# Substitutions in a minibinder against a Lachnospiraceae DUF6273 protein

The binder covers a patch of strands and loops on a DUF6273 domain-containing protein from Lachnospiraceae. The patch mixes tyrosines and a tryptophan with asparagines, aliphatic side chains and glutamates.

Target sequence: MKEENIGVLSAGERFGFKGFEWIVLDNNVDGGVLVIMASAWNNEEYSFDDDGCNNYAKSSLRRKLLNELLPVLGEDNLIPHEVDMVADNGDDRYGTVTDRVFILSCDEYRKYRKHVPLLPEWMWTCTPWYISDAGHGSHVRYVNVTGILNHYNAYYGYGVAPACVFNPKNLKLHRQVQMVEA

Starting binder, 65 residues: MTKFEEIQKEAIKIAKEWYKKGLDPGVILNKFDYQFKDVYAISSPEEKKFLNEILKAVLEVLKKA

Predicted starting complex, target first:
């Protein structure tokens, strides 16, 4: 092979793209490379939802990711991924969304734990803690700096490590500095 | 010794005492997270750094236990 793409990277390897540093979680997801941002998005903390709702599909955080980050990364560089909002207690009434930019669920965090960065801002997941019979909930699972999963009110702010599945076909790897160009 | 160092030393002492009483290291870490999450949510960036250093210090002590 005369030229390599990011598909040759193994889990745990890092690369730069669009001004962000990314960590490979799994190079064989949905036909692409599942990655997570190596530090908190914009070095900031975000509420999960400005109105304190734990439904990721309707959350202000999801809207920010899709409106502000997705255009920067380029829709054509990303493969849609199913985001499952099943709650810790198994309640699945929030269903799923299919997004090109997202944040990990608790299940995905557990699966990829050894490669997921532990952020000083802590980190939201998309997993609701509990959904009431009326279809409401305010608490979301998060990861603290030591890797413990807990839950907190969606209105408060934690770090966000965006994840996505890169389509490797046109993302060339510059090995010396681990830079990627579209 | 700074006030931060005194609080960190006390947190390490408590973690060791809980471990000797038979509490699982994960339970100990969760107890500290549970106590800290409300404070963290309203803390300044410097205070958050301080809280994170305490949590990491407890983790390191439990790894060596």
């Amino acid at each position: 092979m005369k030229e390599e793409n990011i598909g040759v990277l193994s889990a745990g390897e890092r690369f730069g793209f669009k001004g962000f540093e990314w960590i490979v979680l799994d190079n064989n997801v949905d036909g692409g490379v599942l990655v997570i941002m190596a530090s908190a998005w914009n070095n900031e903390e975000y509420s999960f939802d400005d109105d304190g709702c734990n439904n990721y599909a309707k959350s202000s955080l999801r809207r920010k990711l899709l409106n502000e980050l997705l255009p920067v990364l380029g829709e054509d560089n990303l493969i849609p991924h199913e985001v499952d909002m099943v709650a810790d207690n198994g309640d699945d009434r929030y269903g799923t969304v299919t997004d090109r930019v997202f944040i990990l669920s608790c299940d995905e965090y557990r699966k990829y734990r050894k490669h997921v960065p532990l952020l000083p801002e802590w980190m939201w997941t998309c997993t609701p803690w509990y959904i009431s019979d009326a279809g409401h909930g305010s608490h979301v699972r998060y990861v603290n700096v030591t890797g413990i999963l807990n839950h907190y009110n969606a209105y408060y702010g934690y770090g966000v490590a965006p994840a996505c599945v890169f389509n490797p076909k046109n993302l060339k790897l510059h090995r010396q500095v681990q830079m990627v160009e579209a | 010794m700074t006030k931060f160092e005194e609080i960190q030393k006390e947190a390490i002492k408590i973690a060791k005492e809980w471990y000797k009483k038979g509490l699982d290291p994960g339970v100990i870490l969760n107890k500290f997270d549970y106590q800290f999450k409300d404070v963290y949510a309203i803390s300044s960036p410097e205070e958050k750094k301080f809280l994170n250093e305490i949590l990491k210090a407890v983790l390191e002590v439990l790894k060596k236990a």

Binder helix 2 lies across the target's strand residues Tyr142, Asn144, Ile148, Asn150 and Tyr152, and reaches Trp122, Tyr156 and Tyr158 in its loops. Helix 3 meets the target's loops at Glu45, Pro120, Trp122, Val145 and Thr146.

All structures here are predicted, and every effect on binding is a computed judgment of the modelled interface rather than a measurement. Each trial alters the running best, initially the starting binder. Substituted residues are always the binder's, and their contact partners the target's.

## Trial 1: Phe50→Lys

Phe50, on helix 3, makes no lasting contact with the target. Lysine here outperforms the starting design in silico by a wide margin, and the variant becomes the running best.

Lys50 has no steady partner either, but other contacts shift. Binder Leu29 gains target Thr146, Asp33 rests against target Tyr142 and Ile148 in place of Asn144, and binder Tyr40 loses its hydrogen bond to the Pro120 backbone. The benefit may come indirectly from how the helices settle.

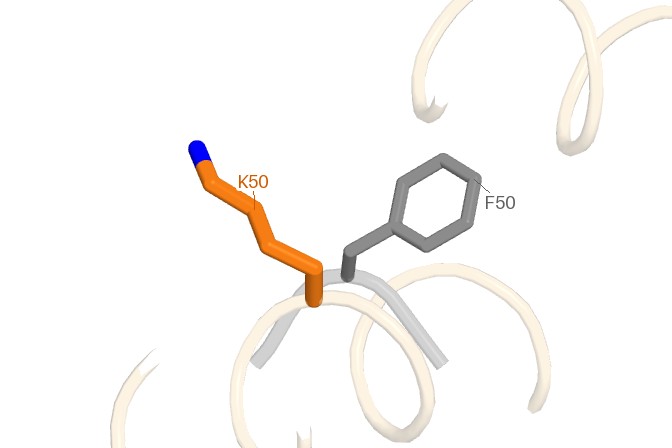
Phe50→Lys, with the old side chain gray and the new one orange; target residues, blue in close-ups, are too distant to appear here. Each close-up shows one of several predicted models, with close polar atoms joined by dashes; the text counts only contacts that most of the models share.

## Trial 2: Asp33→Arg/Tyr34→Met/Ala41→Tyr

On helix 2, Asp33 hydrogen-bonds to target Tyr142, Asn144 and Asn150, Tyr34 has no steady partner, and Ala41 sits against Tyr152 and Tyr156. The combination is expected to hurt greatly, and the binder cannot be placed reliably. Lost hydrogen bonds or crowding at position 41 could each be responsible.

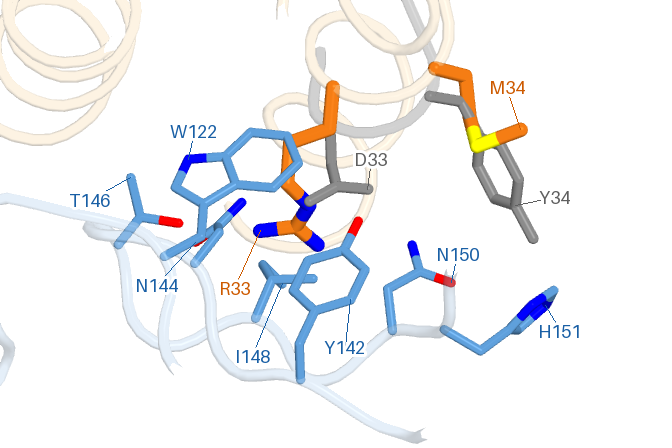
Asp33→Arg and Tyr34→Met, overlaid on the earlier pose near target Tyr142, Asn144 and Asn150.

## Trial 3: Tyr34→Lys

Tyr34, which holds no persistent contact, now changes alone. The variant performs about level with the running best in silico and is not kept. Lys34 only grazes target Asn150, suggesting that the interface has little need of a ring here.

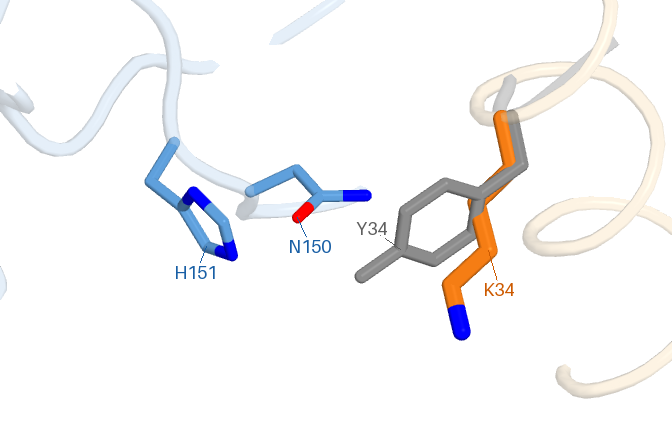
Tyr34→Lys beside target Asn150 and His151.

## Trial 4: Lys37→Arg/Leu55→Val/Leu59→Tyr

Lys37 on helix 2 lies against target Trp122, Tyr142 and Tyr152 and hydrogen-bonds to Asn150 and the His151 backbone. On helix 3, Leu55 touches Trp122 and Val145, and Leu59 touches Thr146. In silico, the variant underperforms severely, with no dependable binding position. Arginine's broad tip may fit poorly among the rings, though either leucine replacement could also contribute.

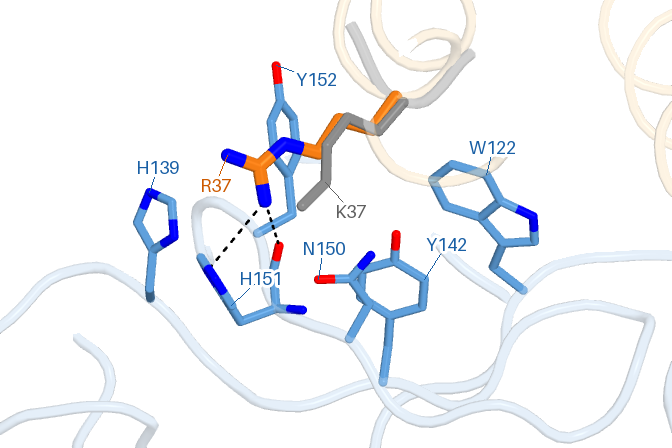
Lys37→Arg among target Trp122, Tyr142, Asn150 and Tyr152.

## Trial 5: Asp33→Leu

Besides its hydrogen bonds, Asp33 nestles against target Tyr142, Ile148 and Asn150. A large loss of binding is expected with leucine, which leaves the modelled placement uncertain. Leucine has a similar branched shape but cannot accept hydrogen bonds, so it probably hurts by leaving the target's polar groups unpaired.

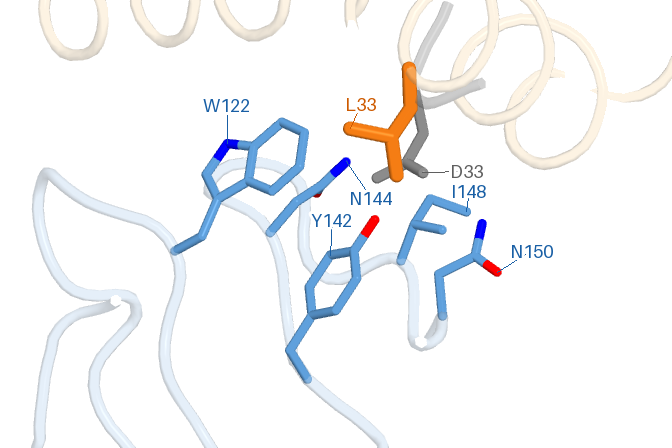
Asp33→Leu, superimposed on the earlier pose with target Tyr142, Asn144 and Asn150.

## Trial 6: Asn30→Thr

Asn30, on helix 2, hydrogen-bonds to target Asn150. Threonine is expected neither to help nor to hurt, and the running best stands. Thr30 merely brushes Ile148, and binder Lys37 loses its packing against Tyr142. The original bond seems dispensable, perhaps because Asn150 has other partners on the binder.

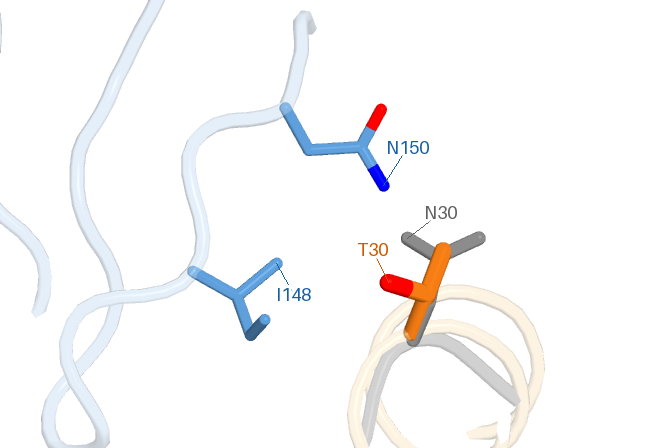
Asn30→Thr near target Ile148 and Asn150.

## Trial 7: Tyr34→Gln/Asp38→Ala/Asn52→Leu

Tyr34 lacks a regular partner, while Asp38 on helix 2 hydrogen-bonds to target Tyr152. Asn52 on helix 3 bonds to Trp122 and the Pro120 backbone and touches Val145. This set falls far below the running best in silico and yields no trustworthy complex. Since position 34 tolerates lysine, the lost hydrogen bonds at 38 and 52 are the likelier causes.

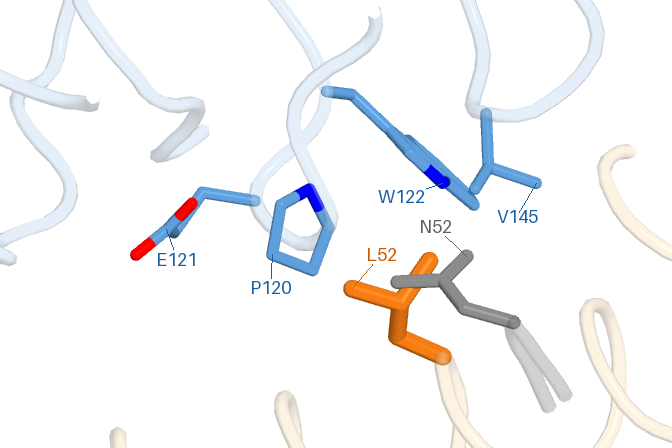
Asn52→Leu with target Pro120, Trp122 and Val145.

## Trial 8: Asp33→Arg/Ala41→Arg/Lys48→Gly

Asp33 bonds to the target's polar strand residues, Ala41 meets Tyr152 and Tyr156, and Lys48 on helix 3 forms a salt bridge with Glu45. Together the substitutions are expected to hurt badly. The binder's position is unresolved, but both arginines are plausibly too bulky, and glycine may loosen the helix.

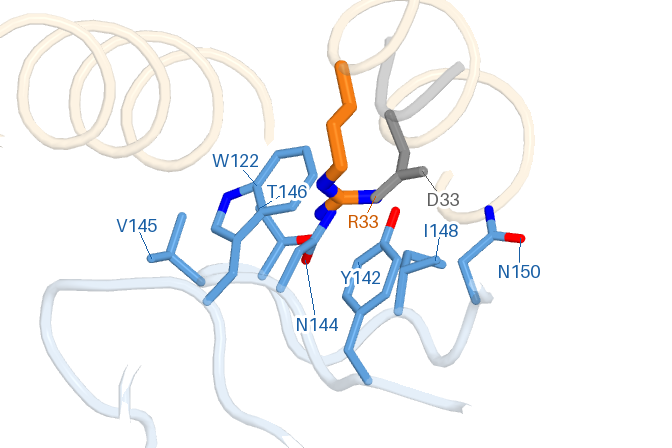
Asp33→Arg, laid over the earlier pose beside target Tyr142, Asn144 and Asn150.

## Trial 9: Asp33→Thr/Ile42→Lys/Lys48→Arg

Asp33 links target Tyr142, Asn144 and Asn150, Ile42 on helix 2 skims Tyr156, and Lys48 pairs with Glu45. The variant underperforms in silico.

Lys42 now rests on Tyr156, and Arg48 keeps the salt bridge while bonding to the Gly157 backbone. Thr33 touches Trp122 and Asn150 but hydrogen-bonds only to Asn144, and binder Lys37 loses Tyr142 and the His151 backbone. These losses on the strands probably outweigh the gains on the loops.

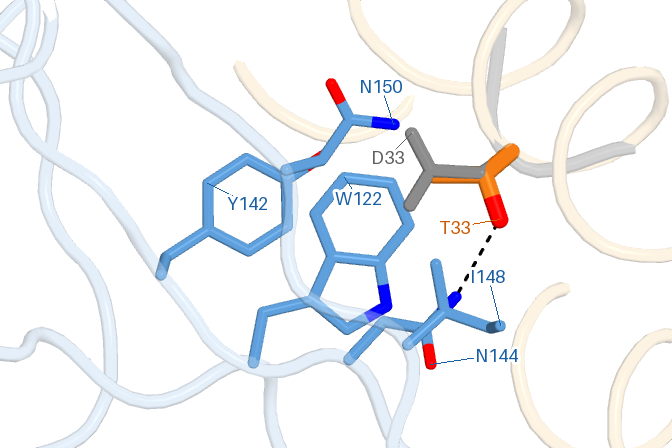
Asp33→Thr facing target Trp122, Tyr142, Asn144 and Asn150.

## Trial 10: Gly26→Trp/Asp38→Tyr/Lys48→Ala

Gly26 on helix 2 just reaches target Ile148, Asp38 bonds to Tyr152, and Lys48 pairs with Glu45. The result underperforms heavily in silico, without a credible docked arrangement. Added aromatic bulk and lost polar contacts are both possible causes.

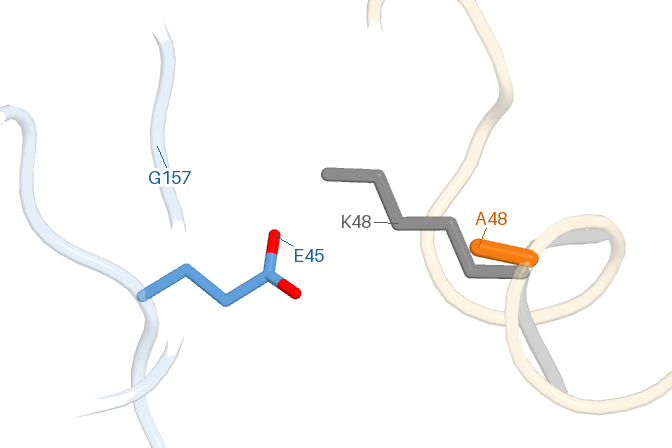
Lys48→Ala, overlaid on the earlier pose near target Glu45 and Gly157.

## Trial 11: Ala41→Leu

The methyl group of Ala41 sits against target Tyr152 and Tyr156. Leucine is expected to hurt. It keeps both contacts and adds Tyr158, while binder Asp33 trades Ile148 for Trp122 and binder Lys37 gains a hydrogen bond to Tyr142. These contacts do not explain the decline, although the larger side chain may nudge helix 2 out of its best fit.

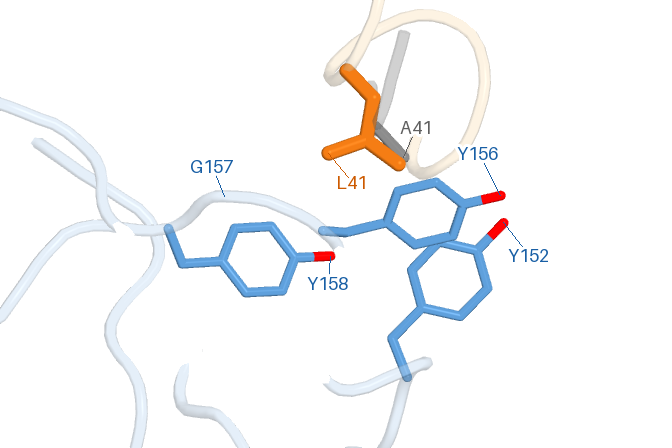
Ala41→Leu against target Tyr152, Tyr156 and Tyr158.

## Trial 12: Asp33→Asn

An amide replaces the carboxylate that bonds to target Tyr142, Asn144 and Asn150. The variant underperforms by a large margin in silico, and its placement is unreliable. Because size hardly changes, the site appears to need the negative charge, or two oxygens that both accept hydrogen bonds.

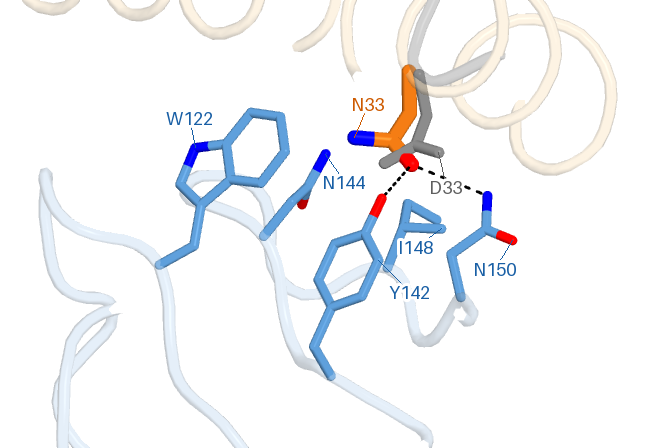
Asp33→Asn with target Tyr142, Asn144 and Asn150.

## Trial 13: Asp33→Glu/Asn52→Lys/Lys56→Pro

Asp33 engages the target's strands, Asn52 bonds to Pro120 and Trp122, and Lys56 on helix 3 leans on Val145. These substitutions are expected to hurt severely, and no convincing complex emerges. Glutamate may reach too far, lysine cannot copy asparagine's bonding, and proline tends to break helices, but the trial cannot separate these effects.

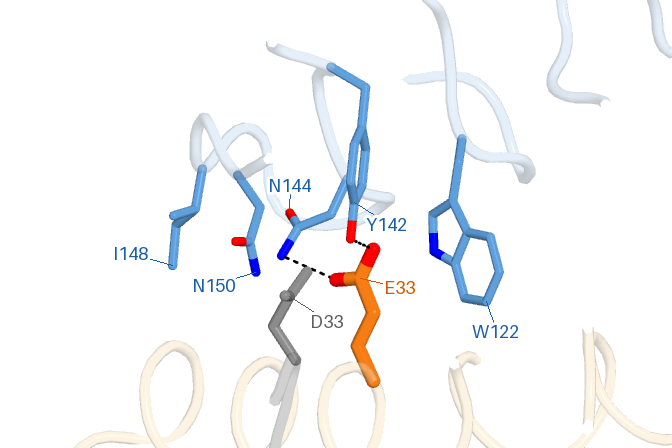
Asp33→Glu beside target Tyr142, Asn144 and Asn150.

## Trial 14: Lys9→Glu/Asp38→Gly/Lys48→Gly

Lys9 on helix 1 has no stable target contact, whereas Asp38 bonds to Tyr152 and Lys48 to Glu45. In silico the design underperforms sharply, leaving its orientation in doubt. The glycines remove polar side chains and may also destabilize both interface helices.

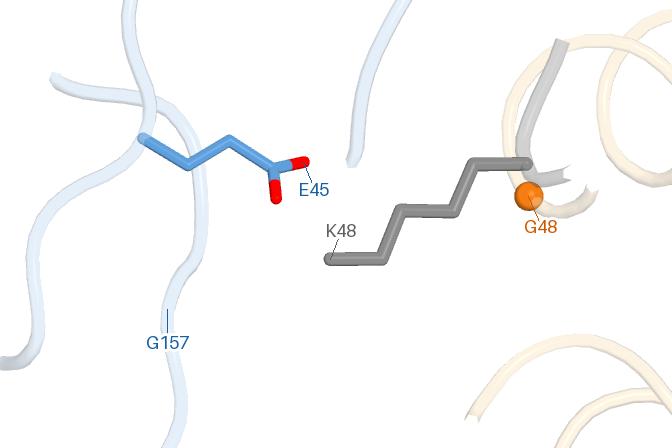
Lys48→Gly, superimposed on the earlier pose with target Glu45 and Gly157.

## Trial 15: Tyr40→Glu

Tyr40, on helix 2, lies against target Trp122 and Tyr158 and hydrogen-bonds to the Trp122 backbone. This single substitution is expected to hurt greatly, and the binder finds no reliable seat. Glutamate probably sacrifices aromatic packing while bringing negative charge close to target Glu45 and Glu121.

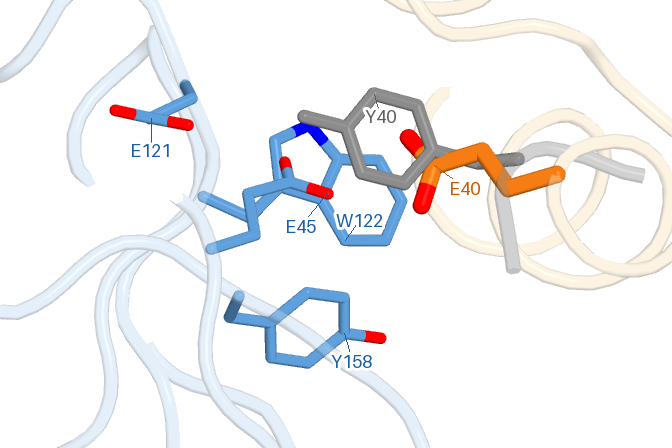
Tyr40→Glu, laid over the earlier pose among target Glu45, Glu121, Trp122 and Tyr158.

## Trial 16: Lys48→Arg/Leu51→Ile/Lys56→Leu

Along helix 3, Lys48 pairs with target Glu45, Leu51 has no consistent partner, and Lys56 touches Val145. The variant outperforms the running best in silico and replaces it, carrying all three substitutions forward alongside Lys50.

Arg48 hydrogen-bonds to the Gly157 backbone, and the salt bridge is gone. Ile51 makes no lasting contact, and Leu56 rests on Val145. A nonpolar partner may suit that valine better, and the backbone bond may contribute, but no substitution is isolated. Arg48 also appears in the underperforming trial 9.

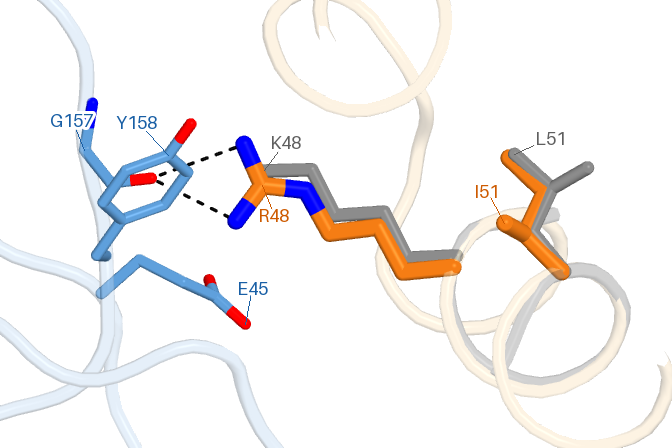
Lys48→Arg and Leu51→Ile with target Glu45, Gly157 and Tyr158.

## Trial 17: Asp38→Met/Pro45→Arg/Asn52→Trp

Asp38 bonds to target Tyr152, binder Pro45 on helix 3 lightly brushes target Glu45, and Asn52 bonds to Pro120 and Trp122. Against the new running best, the variant underperforms drastically in silico and cannot be positioned with confidence. As in trial 7, positions 38 and 52 change together, so losing either residue's hydrogen bonds could matter, as could tryptophan's bulk.

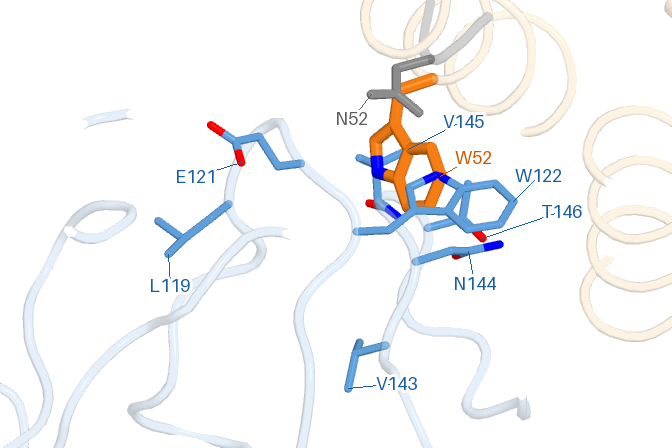
Asn52→Trp, overlaid on the earlier pose near target Glu121, Trp122 and Val145.

## The best design and what the target favors

The overall best comes from trial 16 and carries Lys48→Arg/Phe50→Lys/Leu51→Ile/Lys56→Leu. It far outperforms the start in silico, with a confidently predicted interface.

Final sequence: MTKFEEIQKEAIKIAKEWYKKGLDPGVILNKFDYQFKDVYAISSPEERKKINEILLAVLEVLKKA

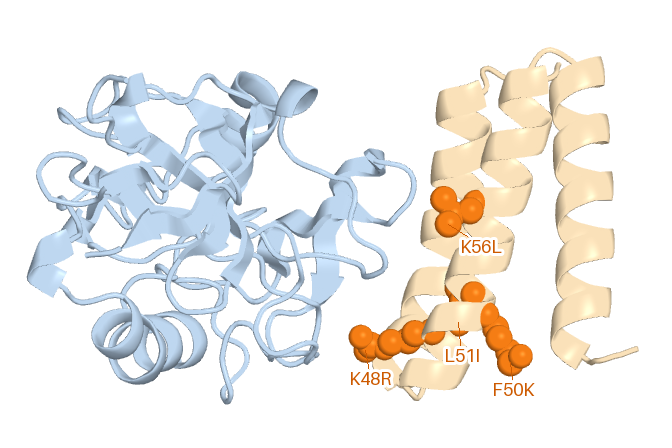
The whole final complex, with the target pale blue, the binder pale orange and the side chains that differ from the start as orange spheres.

On binder helix 2, the predictions favor aspartate at 33 to bond with target Tyr142, Asn144 and Asn150, tyrosine at 40 against Trp122 and Tyr158, and a small residue at 41. Binder Lys37, Asp38 and Asn52 supply further hydrogen bonds and look worth keeping, although they change only in combinations. Positions 30 and 34 tolerate the single substitutions tried.

On helix 3, the predictions favor lysine over phenylalanine at 50, even without a direct contact. They also favor Arg48, Ile51 and Leu56 as a set, leaving leucines at 55, 56 and 59 to cover target Val145 and Thr146. They argue against replacing Asp33, even with asparagine, placing an acid at 40, or adding bulk at 41. More tentatively, they disfavor introducing glycine or proline into the interface helices.